The target was Protein-N(Pi)-phosphohistidine--sugar phosphotransferase from Bacillota.

Target sequence: MAKRVRIIVACGSGVATSTLASQDVISVAEEYGVDYTLNKCSMVQLPSMSQTADLVLTTNNYKGDLDTPHMSVMGFVTGIGKDKLRQTLGDKLVEIANS

Starting minibinder sequence: SSLEDLTEEDLEELVESAKEDIKKGNADEFFEWLRENAEGHRELALAIIARAAVEMGAEDEEEALELAEEGADDEEKFEEVMDRFSEKIKDAAS

Predicted complex (target, then binder):
């Protein structure tokens, strides 16, 4: 049985962009059949919150050191390159769920 | 409605309105509006201007996304990226 993937969505300012991005993240997880939890946080909270997550998704080019895998989902907010981003995220979620 | 209630459809309408303003010669008013509304919402402002730039042919998709991601890092980077998009959009509209 595949594992539930614990996802954190983080943004640098306000909550609106993480909320928008989260709609697409949920859609991808459902399309790929991946069980998940999703929590939102600020960049300030991210180092601490990431320790309880399996994947960190950011709406910027996060350059800090995390032990948890991370990638940008700014493409969901902009609407630019969404198809490629959905595939990249979906493949990553499946990989983590089967790890 | 409030910013936490912003939908993807609302964002699309903002982008379309921005493109119309730019085509009518009101680009500086659009850029001023974005900067005034960017306080606390840098990622949203970047998303609007980047998408407008791509849809108007002012910037290619890969470059626009990279710039938007860079502009979200801090205030100095944000201003540099907004200036770059503004210049590219105005050139494309002229």
């Amino acid at each position: 049985m595949a594992k539930r993937v614990r996802i954190i969505v983080a943004c640098g300012s306000g909550v609106a962009t993480s909320t928008l991005a989260s709609q697409d993240v949920i859609s991808v997880a459902e399309e790929y059949g991946v069980d998940y939890t999703l929590n939102k946080c600020s960049m300030v909270q991210l180092p601490s919150m990431s320790q309880t997550a399996d994947l960190v998704l950011t709406t910027n080019n996060y350059k800090g050191d995390l032990d948890t895998p991370h990638m940008s989902v700014m493409g969901f907010v902009t609407g630019i390159g969404k198809d490629k981003l959905r595939q990249t995220l979906g493949d990553k979620l499946v990989e983590i769920a089967n790890s | 409605s409030s910013l936490e209630d912003l939908t993807e459809e609302d964002l699309e309408e903002l982008v379309e309105s921005a493109k119309e303003d730019i085509k009518k010669g009101n680009a500086d008013e659009f850029f001023e509006w974005l900067r005034e509304n960017a306080e606390g919402h840098r990622e949203l402002a970047l998303a609007i201007i980047a998408r407008a730039a791509v849809e108007m042919g002012a910037e290619d998709e890969e470059e626009a996304l990279e710039l938007a991601e860079e502009g979200a890092d801090d205030e100095e980077k944000f201003e540099e990226v907004m200036d770059r998009f503004s210049e590219k959009i105005k050139d494309a509209a002229s």

All structures and binding outcomes here were predicted computationally, and none was measured in an assay.

The first round made p.Glu69Met in helix 4 of the binder. The glutamate had hydrogen bonded to target Ser72, rested against Met74 and shared a backbone hydrogen bond with Asn61. The mutation was predicted to be unfavorable for binding, so the starting design remained the reference, the best design so far. Methionine touched Asn61 and Met74 but made neither hydrogen bond, and binder Ala68 slipped off Met74. Nonpolar contact apparently could not replace the polar anchoring.

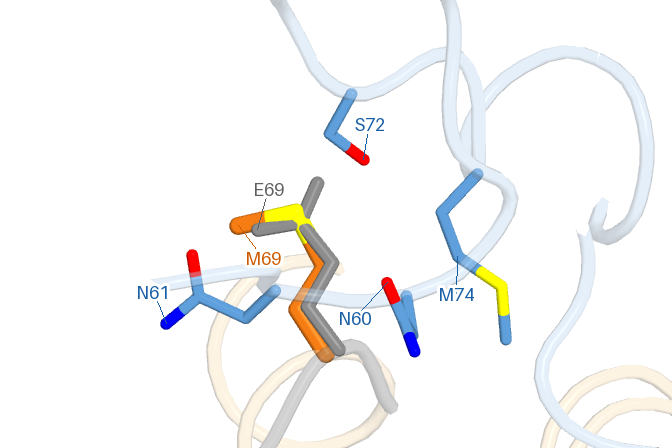
Binder mutation p.Glu69Met, with the old side chain in gray, the new one in orange, and target Asn60, Asn61, Ser72 and Met74 in blue. Throughout, dashed lines are the polar contacts of just the one model drawn; the description keeps to bonds found in a majority of the models.

Round 2 combined p.Glu43Leu, p.Val54Leu, p.Glu61Leu and p.Ala68Val. Binder Glu43, in helix 3, had hydrogen bonded to target Thr59 and the Gly12 backbone, while Val54 and Glu61 lay against target Ile80, and Ala68 against Met74. Scoring suggested much poorer predicted binding, and the binder could not be placed reliably. Lost hydrogen bonds or crowding might have been responsible, but the mutations could not be judged separately.

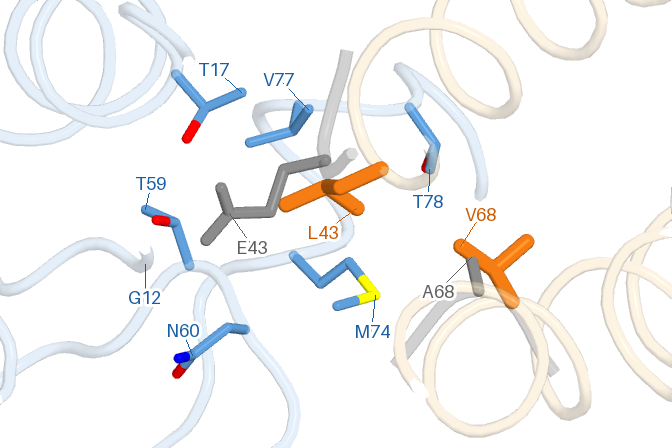
Mutations p.Glu43Leu and p.Ala68Val, with target residues including Gly12, Thr17, Thr59 and Met74.

Round 3 tried p.Asp73Asn in helix 4, where the aspartate had only grazed target Asn60, Asn61 and Lys63. This binder was computed as likely to be far tighter, and it became the reference. Asn73 hydrogen bonded to Asn60 and the Asn61 backbone and nestled against Asn61, which also gained a hydrogen bond from binder Glu70. An amide can donate hydrogen bonds as well as accept them, which probably suited this asparagine pair better than a carboxylate did.

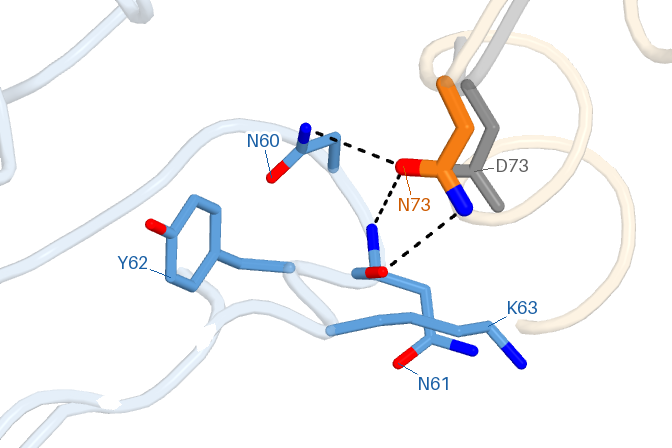
Mutation p.Asp73Asn beside target Asn60, Asn61, Tyr62 and Lys63.

Round 4 brought together p.Leu6Pro, p.Leu14Val, p.His41Asp and p.Ser94Asn. In the binder's loops, Leu6 had brushed target Ala16 and Leu20, and His41 had brushed Ser13 and Gly14. The other two had no persistent target contact. The variant was expected to bind on par with the reference and was not kept. Pro6 settled against Ala16 and Asp41 against Gly14, but binder Glu43 lost its packing with Gly12 and its hydrogen bond to the Ser13 backbone. The gains and losses may have cancelled.

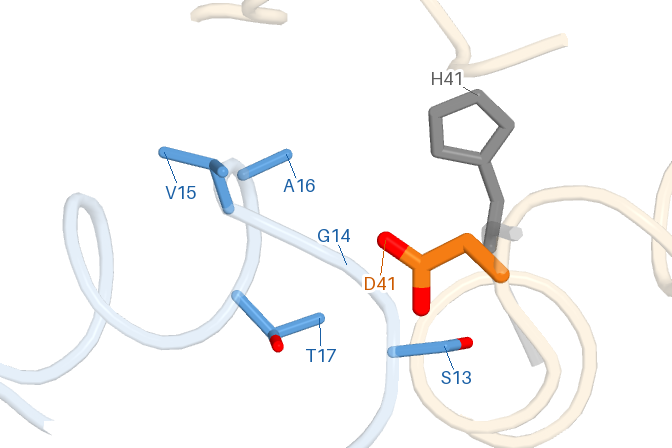
Mutation p.His41Asp beside the target stretch from Ser13 to Thr17.

Round 5 made p.Ala52Ile, at a helix 3 position with no lasting target contact. With this mutation, the binder was predicted to hold the target less avidly. Isoleucine did not engage the target either, yet binder Leu65 shifted from target Met74 to Thr78 and Ile80, and Glu43 lost its bond to the Ser13 backbone. The bulkier, branched side chain perhaps disturbed how the binder's helices fitted together.

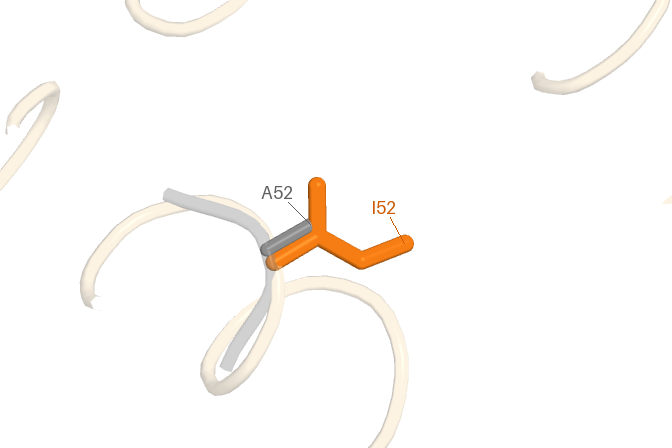
Mutation p.Ala52Ile, with no target residue near enough to draw.

Round 6 tested p.Glu61Ile in helix 4, where the glutamate had leaned on target Ile80. The mutation was computed to be strongly unfavorable, and no dependable complex emerged, so there were no contacts to explain it. Touching a hydrophobic residue evidently did not make this a hydrophobic site. Glutamate may have offered its methylenes to Ile80 while keeping its charge in water, and a beta-branched replacement could also have strained the helix.

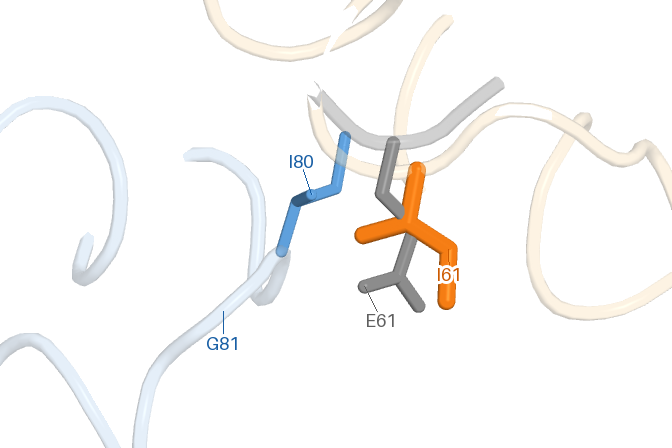
Mutation p.Glu61Ile near target Ile80 and Gly81.

Round 7 introduced p.Leu11Phe in helix 1, where the leucine had just reached target Val77. Scoring suggested essentially unchanged binding in the model, and the reference stood. The ring lay against target Thr78, binder Arg51 gained a hydrogen bond to the Thr78 backbone, and binder Glu8 no longer sat near the like charge of target Asp24. The contacts did not explain why these changes brought no benefit.

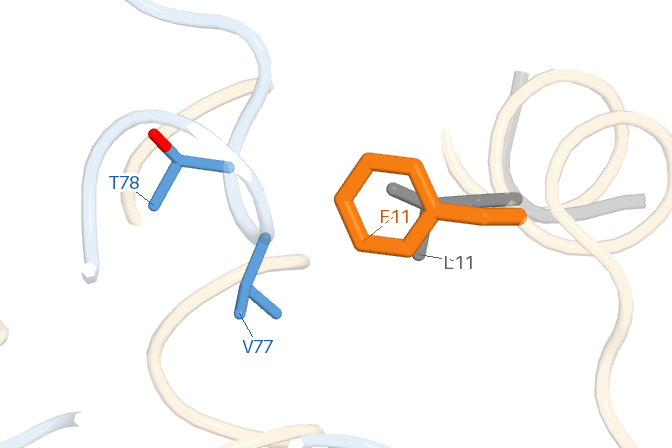
Mutation p.Leu11Phe beside target Val77 and Thr78.

Round 8 made p.Ala68Phe in helix 4, replacing a methyl group that had sat against target Met74. The prediction put this binder down as likely far looser than the reference. Phenylalanine reached both Met74 and Thr78, but binder Arg42 and Glu43 lost their hydrogen bonds to target Ser13, and Glu43 no longer nestled against Gly12. The ring probably acted as a wedge, gaining local contact at the expense of the fit along the target's glycine-rich loop.

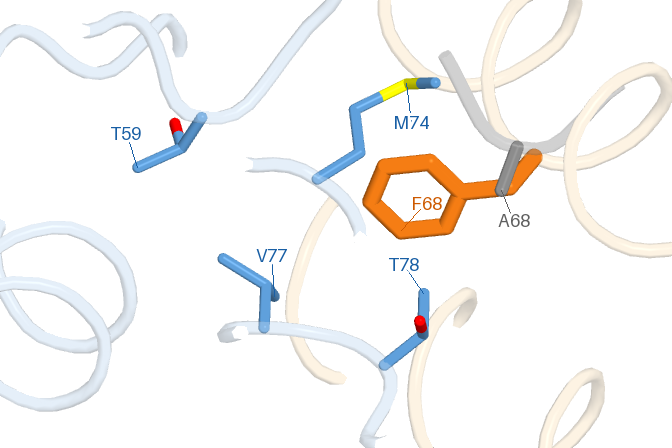
Mutation p.Ala68Phe among target Thr59, Met74, Val77 and Thr78.

Round 9 combined p.Leu6Met, p.Glu43Tyr, p.Glu69Ile and p.Asn73Gln. Binder Leu6 had made only glancing contact, but Glu43 had hydrogen bonded to target Gly12, Ser13 and Thr59, Glu69 to Asn61 and Ser72, and Asn73 to Asn60 and Asn61. The variant was expected to show much weaker binding, and its position on the target was uncertain. Changing the reach or chemistry of the main polar anchors all at once plausibly left too little to orient it.

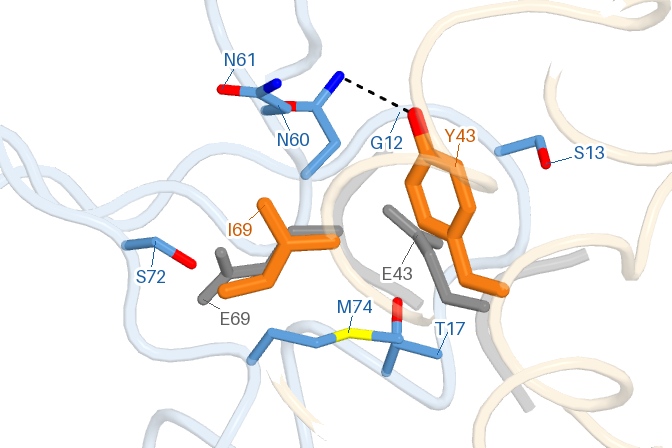
Mutations p.Glu43Tyr and p.Glu69Ile, with target residues including Gly12, Ser13, Asn61 and Ser72.

Round 10 applied p.Leu3Tyr, p.Ala64Trp, p.Leu65Met and p.Ala68Ser. Binder Leu3 had skimmed target Ala16 and Ala64 had skimmed Ile80, while Leu65 and Ala68 both pressed on Met74. With these mutations, the modelled binder engaged the target far less avidly. Met65 spread across Met74, Gly75, Thr78 and Ile80, but the new aromatics and Ser68 hardly met the target. Binder Glu8 lost its salt bridge to target Lys82, and Glu43 its hydrogen bond to Thr59. Those losses may have outweighed the broader packing.

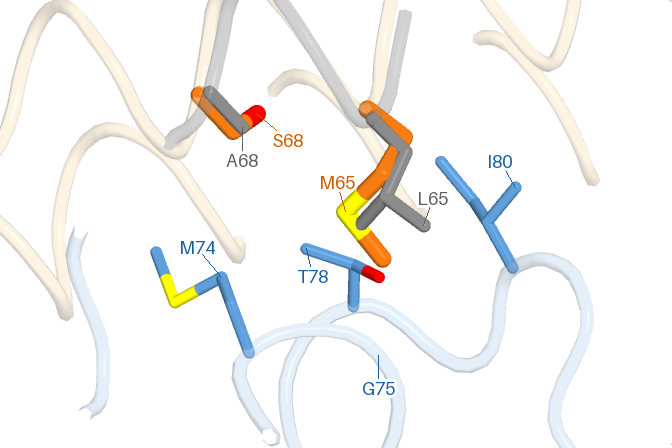
Mutations p.Leu65Met and p.Ala68Ser beside target Met74, Gly75, Thr78 and Ile80.

Round 11 tried p.Ala64Val alone, at the helix 4 alanine on the fringe of target Ile80. It was predicted to be unfavorable for binding. Valine made no firmer contact there. Binder Leu44 and Arg51 picked up target Thr17 and Thr78, respectively, but Glu8 lost its salt bridge and Ala68 left Met74. As with the tryptophan, added bulk seemed to find no pocket and may have nudged the binder out of register.

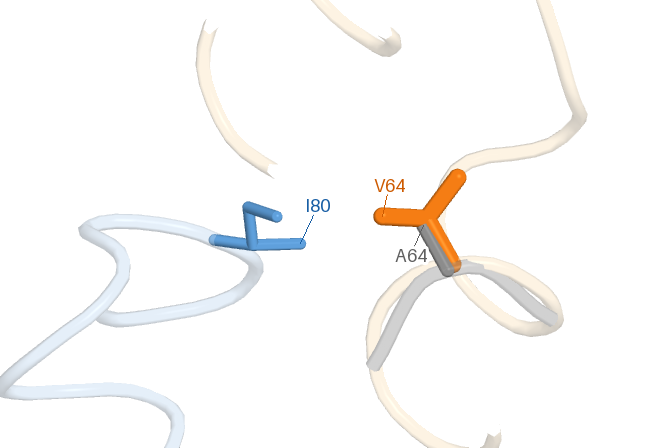
Mutation p.Ala64Val next to target Ile80.

Round 12 combined p.Glu8Arg, p.Leu11Phe, p.His41Asp and p.Glu55Asp. In helix 1, binder Glu8 had paired with target Lys82 while lying close to the negative Asp24. Leu11 and His41 had made only light contact, and Glu55 none that persisted. Scoring suggested better predicted binding, and all four mutations passed into the new reference.

Arg8 formed a salt bridge with Asp24, lay along target Leu20 and hydrogen bonded to the Phe76 and Val77 backbones, although it now faced a like charge in Lys82. Phe11 covered target Leu20 and Thr78, Asp41 met Gly14, and Asp55 stayed clear. Binder Leu6 also closed on Leu20, and Arg51 and Leu65 on Thr78. Arginine's reach and hydrogen bond donors offered a plausible explanation, since the mutations at 11 and 41 had appeared in neutral variants, but it was never tested alone.

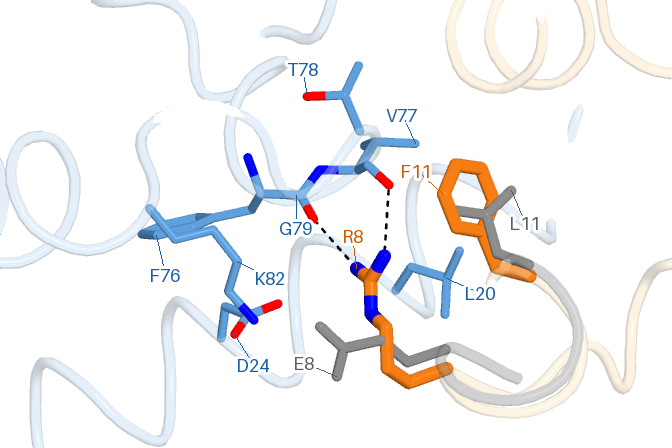
Mutations p.Glu8Arg and p.Leu11Phe, with target residues including Leu20, Asp24, Phe76, Val77, Thr78 and Lys82.

Round 13 made p.Thr7Ala, p.Leu44Ile, p.Ala47Phe and p.Arg51Met. Binder Thr7 and Leu44 had been peripheral, whereas in helix 3 Ala47 had fitted against target Val77 and Thr78, and Arg51 had bonded to the Thr78 backbone. This binder was computed as likely far looser, with no trustworthy docked arrangement. A ring may not have fitted at 47, and methionine could not donate arginine's hydrogen bond, though neither effect was isolated.

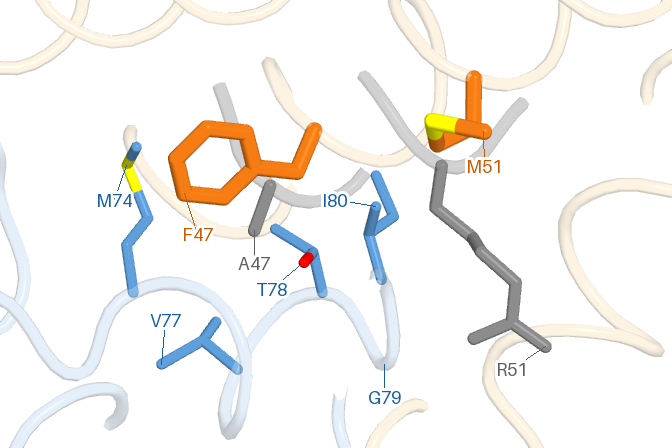
Mutations p.Ala47Phe and p.Arg51Met near target Met74 and the stretch from Val77 to Ile80.

Round 14 reversed a charge in helix 5 with p.Asp91Lys, where the aspartate had no regular partner on the target. The variant was expected to bind on par with the reference and was not adopted. Lysine found no partner either, so the position was presumably too remote for its charge to matter.

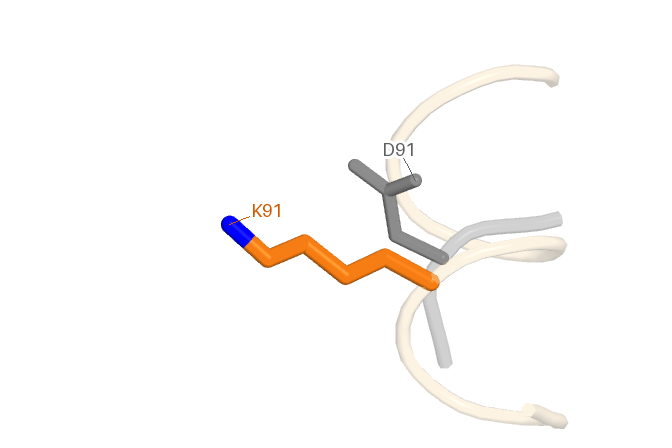
Mutation p.Asp91Lys, with no target residue within drawing range.

Round 15 combined p.Arg8Ile, p.Phe11Thr, p.Ala47Ser and p.Leu65Met. Binder Arg8 had linked target Asp24 with the Phe76 and Val77 backbones, Phe11 had covered Leu20 and Thr78, Ala47 had met Val77 and Thr78, and Leu65 had spanned Met74, Thr78 and Ile80. With these mutations, the binder was predicted to bind far less avidly. Ile8 retained only its contact with Leu20, Thr11 scarcely reached that residue, and binder Leu6 lost it. Ser47 and Met65 kept their partners, which suggested, without proving, that the damage lay in helix 1.

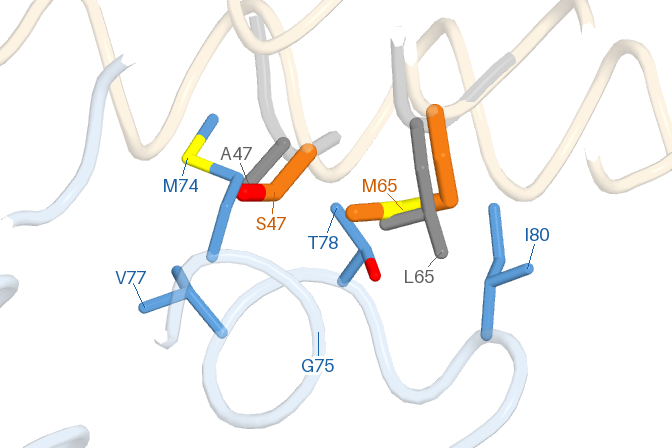
Mutations p.Leu65Met and p.Ala47Ser beside target Met74, Gly75, Val77, Thr78 and Ile80.

Round 16 applied p.Arg8Glu, p.Phe11Ile, p.Asp41Asn and p.Asn73Asp. Binder Arg8 and Phe11 had shared target Leu20, with the arginine also holding Asp24, while Asp41 had touched Gly14 and Asn73 had bonded to Asn60 and Asn61. The set was computed to be strongly unfavorable. Glu8 regained Lys82 but again faced Asp24, and Ile11 and Asn41 made only faint contact. Asp73 held Asn61 but lacked the bond to Asn60, and binder Leu65 withdrew from Thr78 and Ile80. Undoing much of both earlier gains probably accounted for the drop.

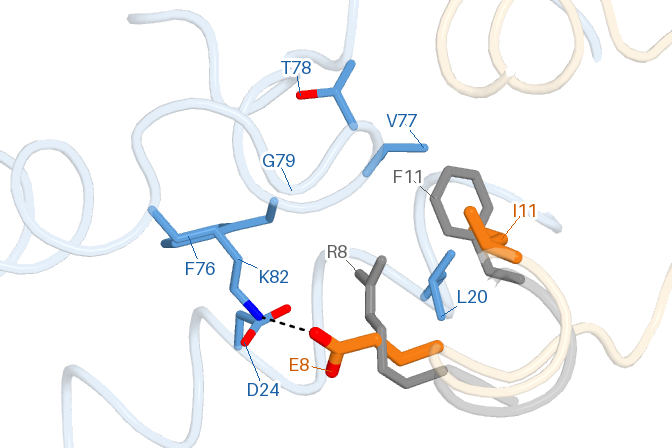
Mutations p.Arg8Glu and p.Phe11Ile, with target residues including Leu20, Asp24, Val77 and Lys82.

The best design overall was the reference from round 12, carrying p.Glu8Arg, p.Leu11Phe, p.His41Asp and p.Glu55Asp on top of p.Asp73Asn. It was predicted to bind far better than the start, with a confidently modelled interface.

Final sequence: SSLEDLTREDFEELVESAKEDIKKGNADEFFEWLRENAEGDRELALAIIARAAVDMGAEDEEEALELAEEGANDEEKFEEVMDRFSEKIKDAAS

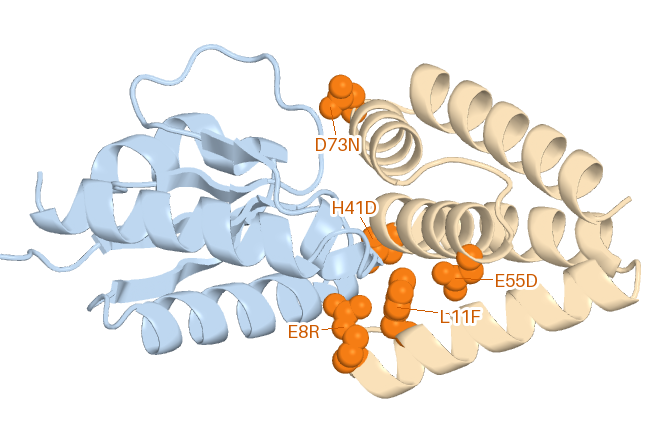
The whole final complex, with the target in pale blue, the binder in pale orange and side chains that differ from the start as orange spheres.

Taken together, the predictions favored polar anchors around a closely fitted nonpolar patch. The clearest preference was for asparagine at binder position 73, facing target Asn60 and Asn61. Glutamate was preferred to methionine at 69, beside target Ser72. On evidence from combined mutations only, the predictions also favored glutamate at 43 for target Gly12 and Thr59, and arginine at 8 for Asp24 and the Phe76 and Val77 backbones, accompanied by phenylalanine at 11 over Leu20 and Thr78.

Against target Met74, Val77, Thr78 and Ile80, the favored binder kept small alanines at 47, 64 and 68, together with Val54, Leu65, the backbone-binding Arg51 and glutamate at 61. The changes to avoid, according to the predictions, were enlarging those alanines or Ala52, putting isoleucine at 61, and trading hydrogen-bonding side chains for hydrophobic ones.